Nanobody designs against a Pseudomonas CdiI immunity protein

The starting nanobody covered a mostly helical surface of its target, a CdiI immunity protein domain-containing protein from Pseudomonas, along with the target's N-terminus. All structures and binding outcomes described here were computed, not measured.

Target sequence: MNLKECNDTLCDLLKRSGYEDEADEIQALVAIVLDPGSSDSQRNEAIKNLTMRCHPKWLGDFFIDGMTYPQWTDLITHFEKLLNRQKRP

Starting nanobody: EVQLLESGGGLVQPGGSLRLSCAASGRLSDFLRVAWFRQAPGKERELVSEIYSSGLTDYADSVKGRFTISRDNSKNTLYLQMNSLKPEDTAVYYCNADPKDNTDGVDYWGQGTLVTVSS

Predicted structure:
Amino acid sequence: MNLKECNDTLCDLLKRSGYEDEADEIQALVAIVLDPGSSDSQRNEAIKNLTMRCHPKWLGDFFIDGMTYPQWTDLITHFEKLLNRQKRP
Amino acid sequence: EVQLLESGGGLVQPGGSLRLSCAASGRLSDFLRVAWFRQAPGKERELVSEIYSSGLTDYADSVKGRFTISRDNSKNTLYLQMNSLKPEDTAVYYCNADPKDNTDGVDYWGQGTLVTVSS
């Protein structure tokens, strides 16, 4: 999955599990990262905010319907790797 | 450093089958995710299928129901079973891997194996 596909998967899983507000926040931040019109400062701030959510005590503590904990944490870890590829110096 | 080597490509008629292999120099259990990508002439490289260390899998819509990703951790080998092959499946197929212990997003790529589907 690329970043957009991974975000779509994560947000769908969050919404199905009753975390709609959290999914909407994540989707809005990823939209900033992927928007060609975003400045480097806006993009890097959005990446910072998203990376903080990848912490095991945040997204990792959510209960996701239809997924085991290892499956969910694999997706979060991949999402974080994809975010790190978007950083600008 | 991880090395990935693809094999099993070749020429096949439409409707035929092929099985691709990707041998890894490291342990497959050390990877978060391993995947197959393909690139047809004049097109961008696209994801075909992926499998996570947890066993979670994903497929491109164009190959769902025809292709199956699998791995054998004892052999450090990733597989792609390709059935009901079509001319549009013609491409160079690449193995790709993301290590568990690398949060900087660096991944590894194989050299590719050519699959040609032609009547």

Residues are numbered sequentially along each chain, without an antibody numbering scheme. The binder's CDR1 lay against target D74, T77, H78 and K81. CDR2 covered target M1, M67, P70, Q71, D74, L75 and H78, while CDR3 made polar contacts with target K81, N84 and R85. Every swap was made in the binder, and the parent was always the best design so far.

Design 1. L32F + S54Y + T103L left the predicted hold on the target looser than the parent's. In CDR1, L32 had rested on target D74, T77, H78 and K81. In CDR2, S54 had touched target P70 and Q71 and hydrogen-bonded to D74, and the CDR3 backbone at T103 had bonded to target N84. The variant could not be placed reliably. Larger side chains may have crowded the interface, but no single swap could be blamed.

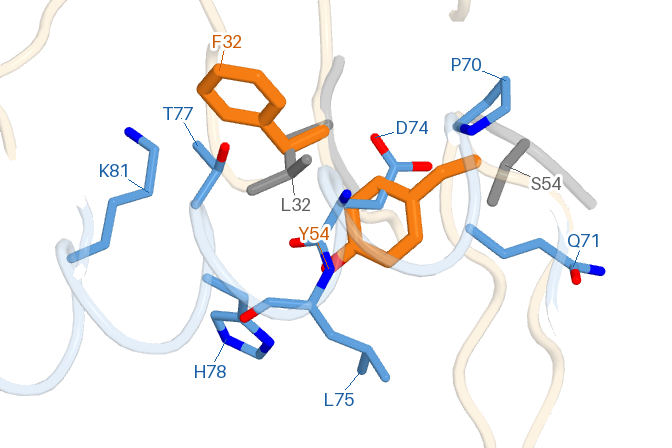
S54Y and L32F laid onto the earlier pose near target P70, D74 and H78, with old side chains gray, new ones orange and target residues blue. Only one of the repeated predictions is pictured each time, with dashes for its possible hydrogen bonds; only those that persist from model to model count as bonds in the text.

Design 2. What L32H + R33Q + S54N did to predicted binding was reduce it sharply. The swaps altered both CDR1 residues that lay on target H78, as well as the serine bonded to target D74. No dependable pose emerged, so the new contacts were unknown. The parent was kept.

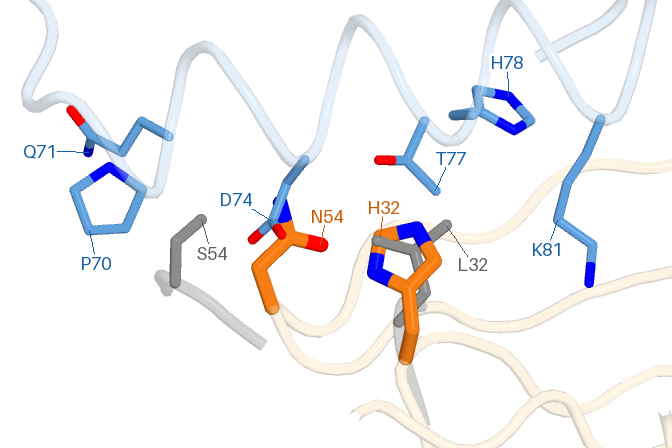
L32H and S54N near target Q71, D74, T77 and H78.

Design 3. Against the target, the N102V form was predicted to perform better than the parent. In CDR3, N102 had offered only a backbone hydrogen bond to target K81. Valine packed against target T77, E80 and K81, and its backbone bonded to N84, although binder L32 lost touch with K81. A small hydrophobic group probably suited the nonpolar stretches of these polar side chains. This design became the parent.

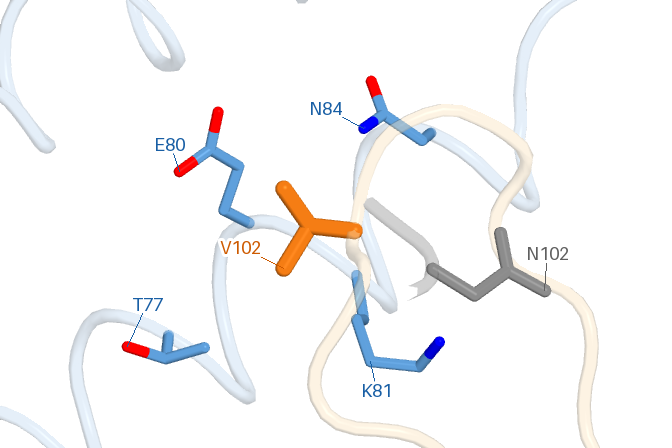
N102V near target T77, E80, K81 and N84, with the old binder laid onto the new pose.

Design 4. The L56S variant was a far worse predicted binder than the parent. In CDR2, L56 had nestled against target M67, Q71 and L75. Serine replaced that packing with a hydrogen bond to Q71, and binder Y52 lost contact with target L75. The polar bond apparently could not make up for uncovering a hydrophobic patch.

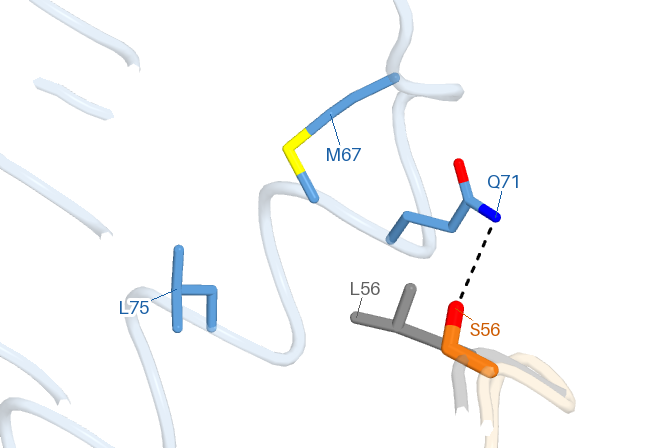
L56S near target M67, Q71 and L75.

Design 5. Under L32V + S54T + D107Y, computed binding was much worse. The swaps shortened the leucine on target D74, T77 and H78, added a methyl group to the serine at D74, and removed the CDR3 aspartate paired with target R85. Two of these changes were chemically modest, but without a trustworthy pose the cause stayed unresolved.

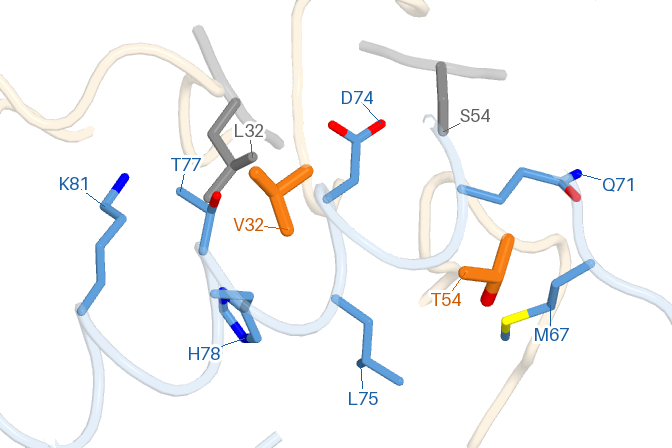
L32V and S54T near target Q71, D74, T77 and H78.

Design 6. S53Q + V106F + D107S left the modelled hold about as it was. Binder position 53, in CDR2, lost its hydrogen bond to target D74, and position 107 lost its salt bridge to target R85. F106 kept the backbone bond that valine had made to target K81. Neither lost contact seemed essential, unless the phenylalanine compensated. The parent stayed.

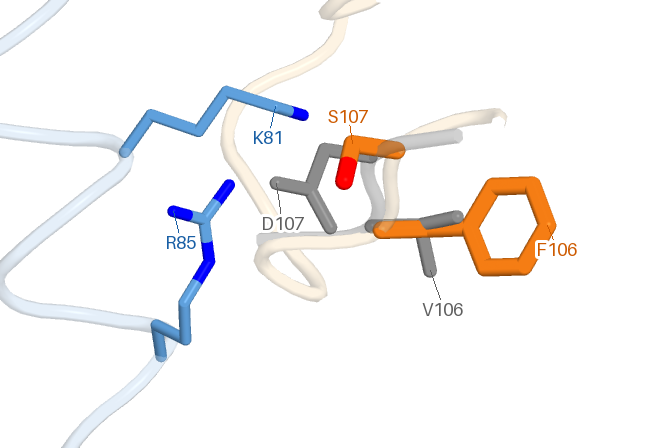
V106F and D107S near target K81 and R85.

Design 7. L56E greatly reduced predicted binding relative to the parent. Leucine's fit against target M67, Q71 and L75 gave way to a complex with no reliable pose. A charged carboxylate was probably a poor match for methionine and leucine, since burying it would cost hydration with little in return.

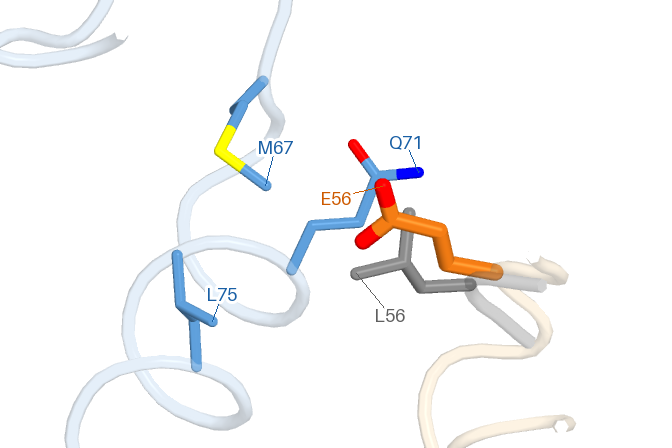
L56E near target M67, Q71 and L75.

Design 8. The L56H form was computed to perform far worse than the parent. Histidine still packed against target Q71 but no longer against M67 or L75, and binder Y52 again came off L75. Taken with serine and glutamate, this suggested that the site needed hydrophobic character and that bulk alone was not enough.

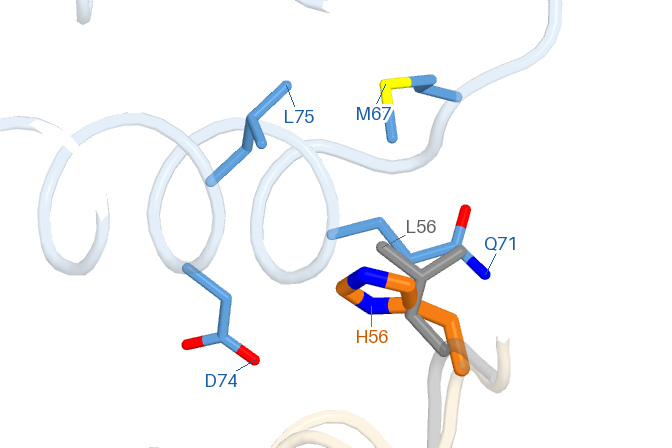
L56H near target M67, Q71, D74 and L75.

Design 9. The R33K + D101T variant was a worse predicted binder than the parent. K33 lay on target H78 as arginine had, and T101 in CDR3 kept the backbone bond to target K81. Elsewhere, binder L32 gained target K81 and Y52 gained M1, while Y52 lost L75 and L56 lost Q71. These mixed shifts did not clearly explain the decline.

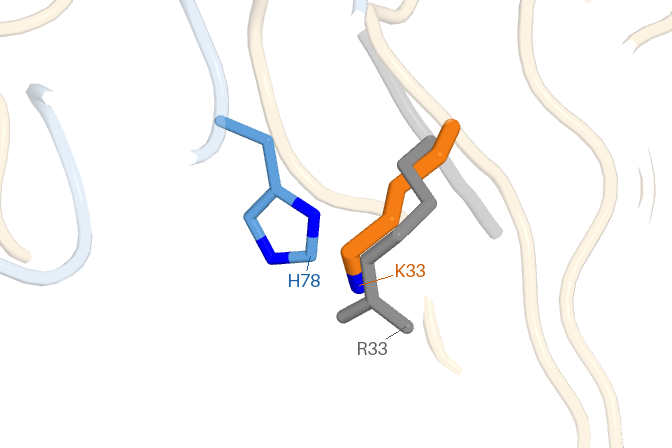
R33K beside target H78.

Design 10. Under D58F + D98E + K100R, predicted binding was better. In CDR2, D58 had only grazed target M1, whereas phenylalanine packed against M1, T9 and L75. In CDR3, E98 kept the salt bridge to target R85 and added one to K81. R100 paired with target D74, where lysine had merely brushed T77. Added hydrophobic cover and better charge pairing were both plausible causes, and could not be separated. All three swaps were carried forward.

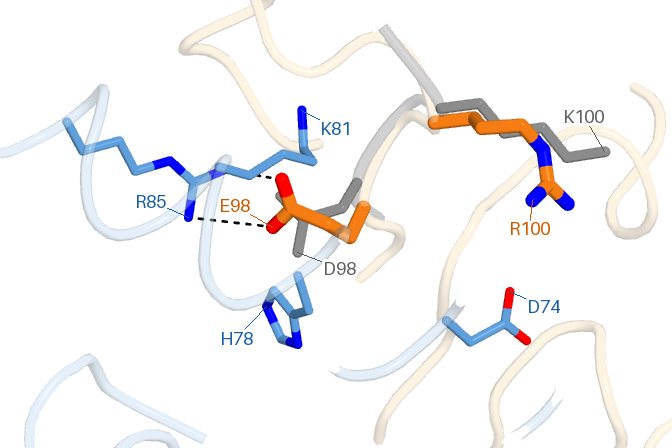
D98E and K100R near target D74, H78, K81 and R85.

Design 11. E50L + P99V + D104G loosened the predicted hold compared with the parent. In CDR2, E50 had packed against target M1 and hydrogen-bonded to its backbone, which a leucine side chain cannot do, and L50 made only glancing contact with M1 and H78. In CDR3, V99 kept the backbone bond to target K81, but G104 lost its own. Binder R33, S53 and F58 also lost contacts with target H78, D74 and T9, respectively, suggesting a wider disturbance.

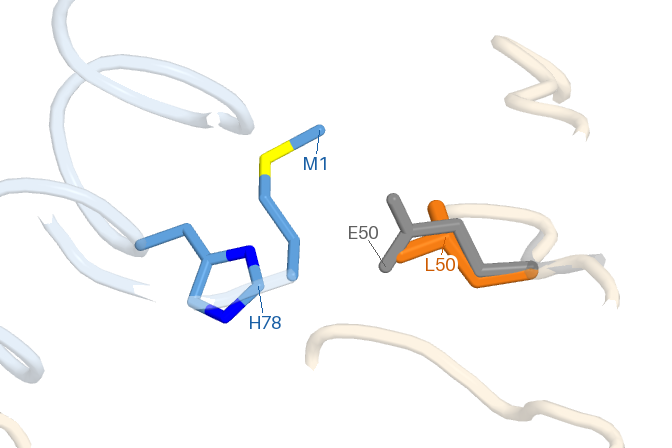
E50L near target M1 and H78.

Design 12. What L32D + S54H did to computed binding was cut it severely. D32 formed a salt bridge to target K81 but gave up leucine's packing on D74, T77 and H78. H54 kept the hydrogen bonds to target D74 and the contact with P70, though not with Q71. Binder L56 gained target D74, but R33 came off H78, E98 stopped packing on K81, and R100 lost its pairing with D74. The lost packing may have outweighed the new bridge, though neither swap was tested alone.

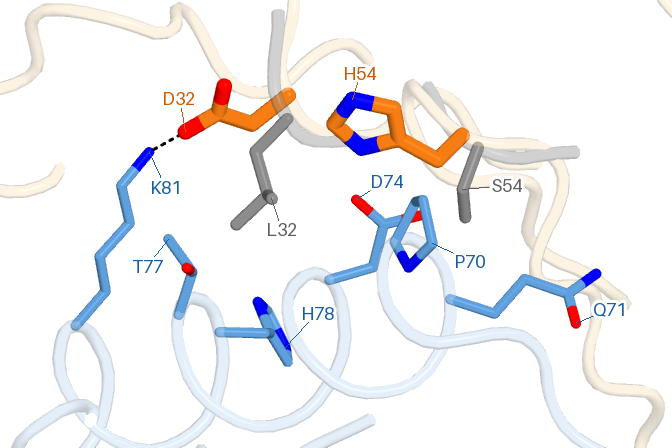
S54H and L32D near target P70, D74, H78 and K81.

Design 13. Against the target, S54D + L56H was predicted to fare far worse than the parent, and it had no credible pose. Aspartate could have repelled target D74, to which serine had bonded. However, replacing the leucine on target M67, Q71 and L75 with histidine had already been costly alone, so the effect of S54D was unknown.

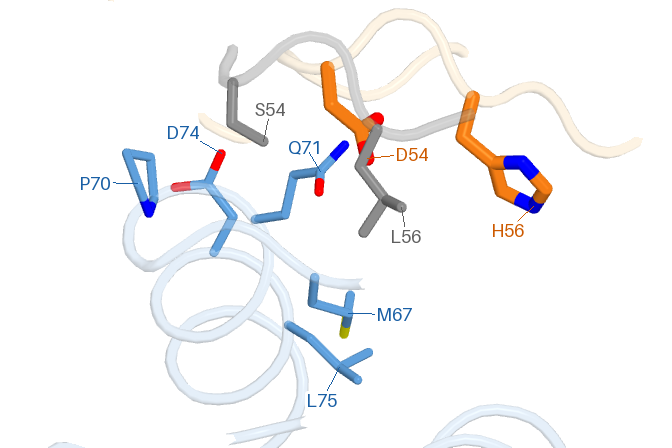
S54D and L56H near target M67, Q71, D74 and L75.

Design 14. The G105L + D107N variant was a better predicted binder than the parent. In CDR3, G105 had hardly reached target R85, whereas leucine packed against N84 and bonded to R85 through its backbone. N107 gave up the salt bridge to R85, and binder R100 lost its bridge to target D74. The new packing apparently outweighed those losses, and both swaps were kept.

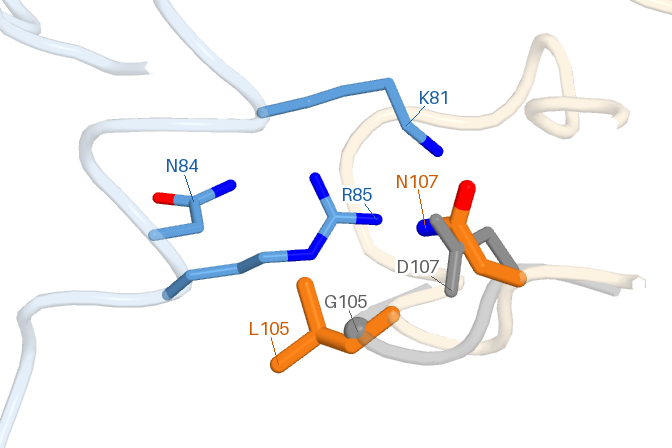
G105L and D107N near target K81, N84 and R85.

Design 15. Under N107D, predicted binding was essentially unaffected. The restored aspartate, like asparagine, only skimmed target R85, and binder L105 lost its backbone bond to that residue. Because undoing D107N made little difference, the preceding gain most likely came from G105L, presumably through its packing. The parent retained N107.

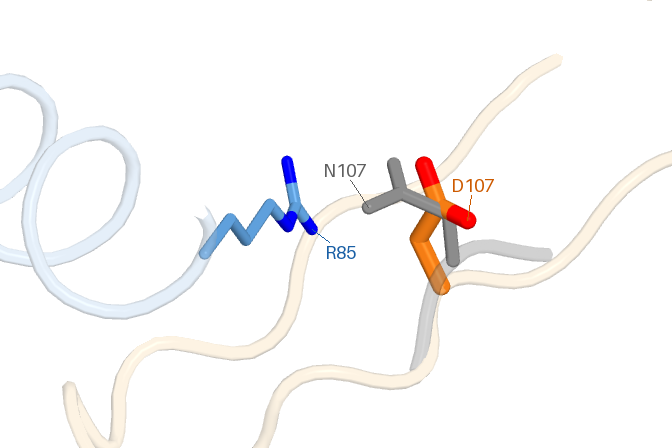
N107D beside target R85.

Design 16. Y52F left the expected hold much as it was. In CDR2, phenylalanine still packed against target D74 and H78 but lost tyrosine's contact with M1 and its hydrogen bond to H78. Binder E98 picked up a hydrogen bond to H78 while losing its salt bridge to target R85. The hydroxyl seemed dispensable, perhaps because of that rearrangement, and the parent was unchanged.

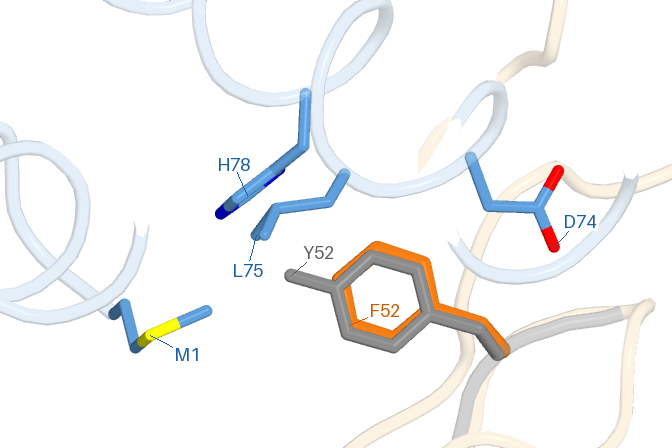
Y52F near target M1, D74, L75 and H78.

The best design overall was design 14, which carried D58F + D98E + K100R + N102V + G105L + D107N. It was predicted to bind far better than the starting nanobody, and its interface was modelled with confidence.

Final nanobody: EVQLLESGGGLVQPGGSLRLSCAASGRLSDFLRVAWFRQAPGKERELVSEIYSSGLTFYADSVKGRFTISRDNSKNTLYLQMNSLKPEDTAVYYCNAEPRDVTDLVNYWGQGTLVTVSS

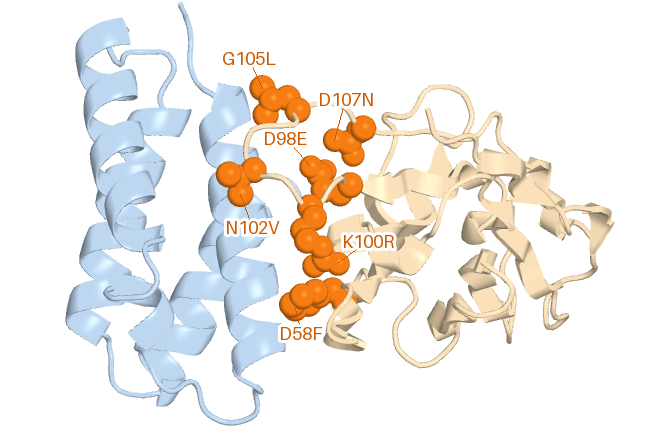
The whole final complex, with the target pale blue, the binder pale orange and side chains that differ from the start shown as orange spheres.

The predictions favored hydrophobic cover at both ends of this surface. The clearest requirement was at binder position 56, where leucine lay on target M67 and Q71 and serine, glutamate and histidine were each heavily penalized. Nearby, binder F58 covered target M1, T9 and L75, although it was only tested with other swaps. At the other end, aliphatic side chains were favored at binder 102, against target E80 and K81, and at 105, against N84.

In the middle, the best model had binder L32, R33 and an aromatic ring at 52 on target H78, with S54 bonded to target D74. Binder E50 held the backbone of target M1, E98 paired with target K81 and R85, and several CDR3 backbone groups bonded to K81. Every design that changed binder 32, 33, 50 or 54 was predicted to be worse, though always with other swaps present, so keeping them was the cautious reading. The hydroxyl at 52 and the charge at 107 appeared optional. Above all, the predictions favored keeping polar residues out of position 56 and not trading existing packing for a hydrogen bond or salt bridge.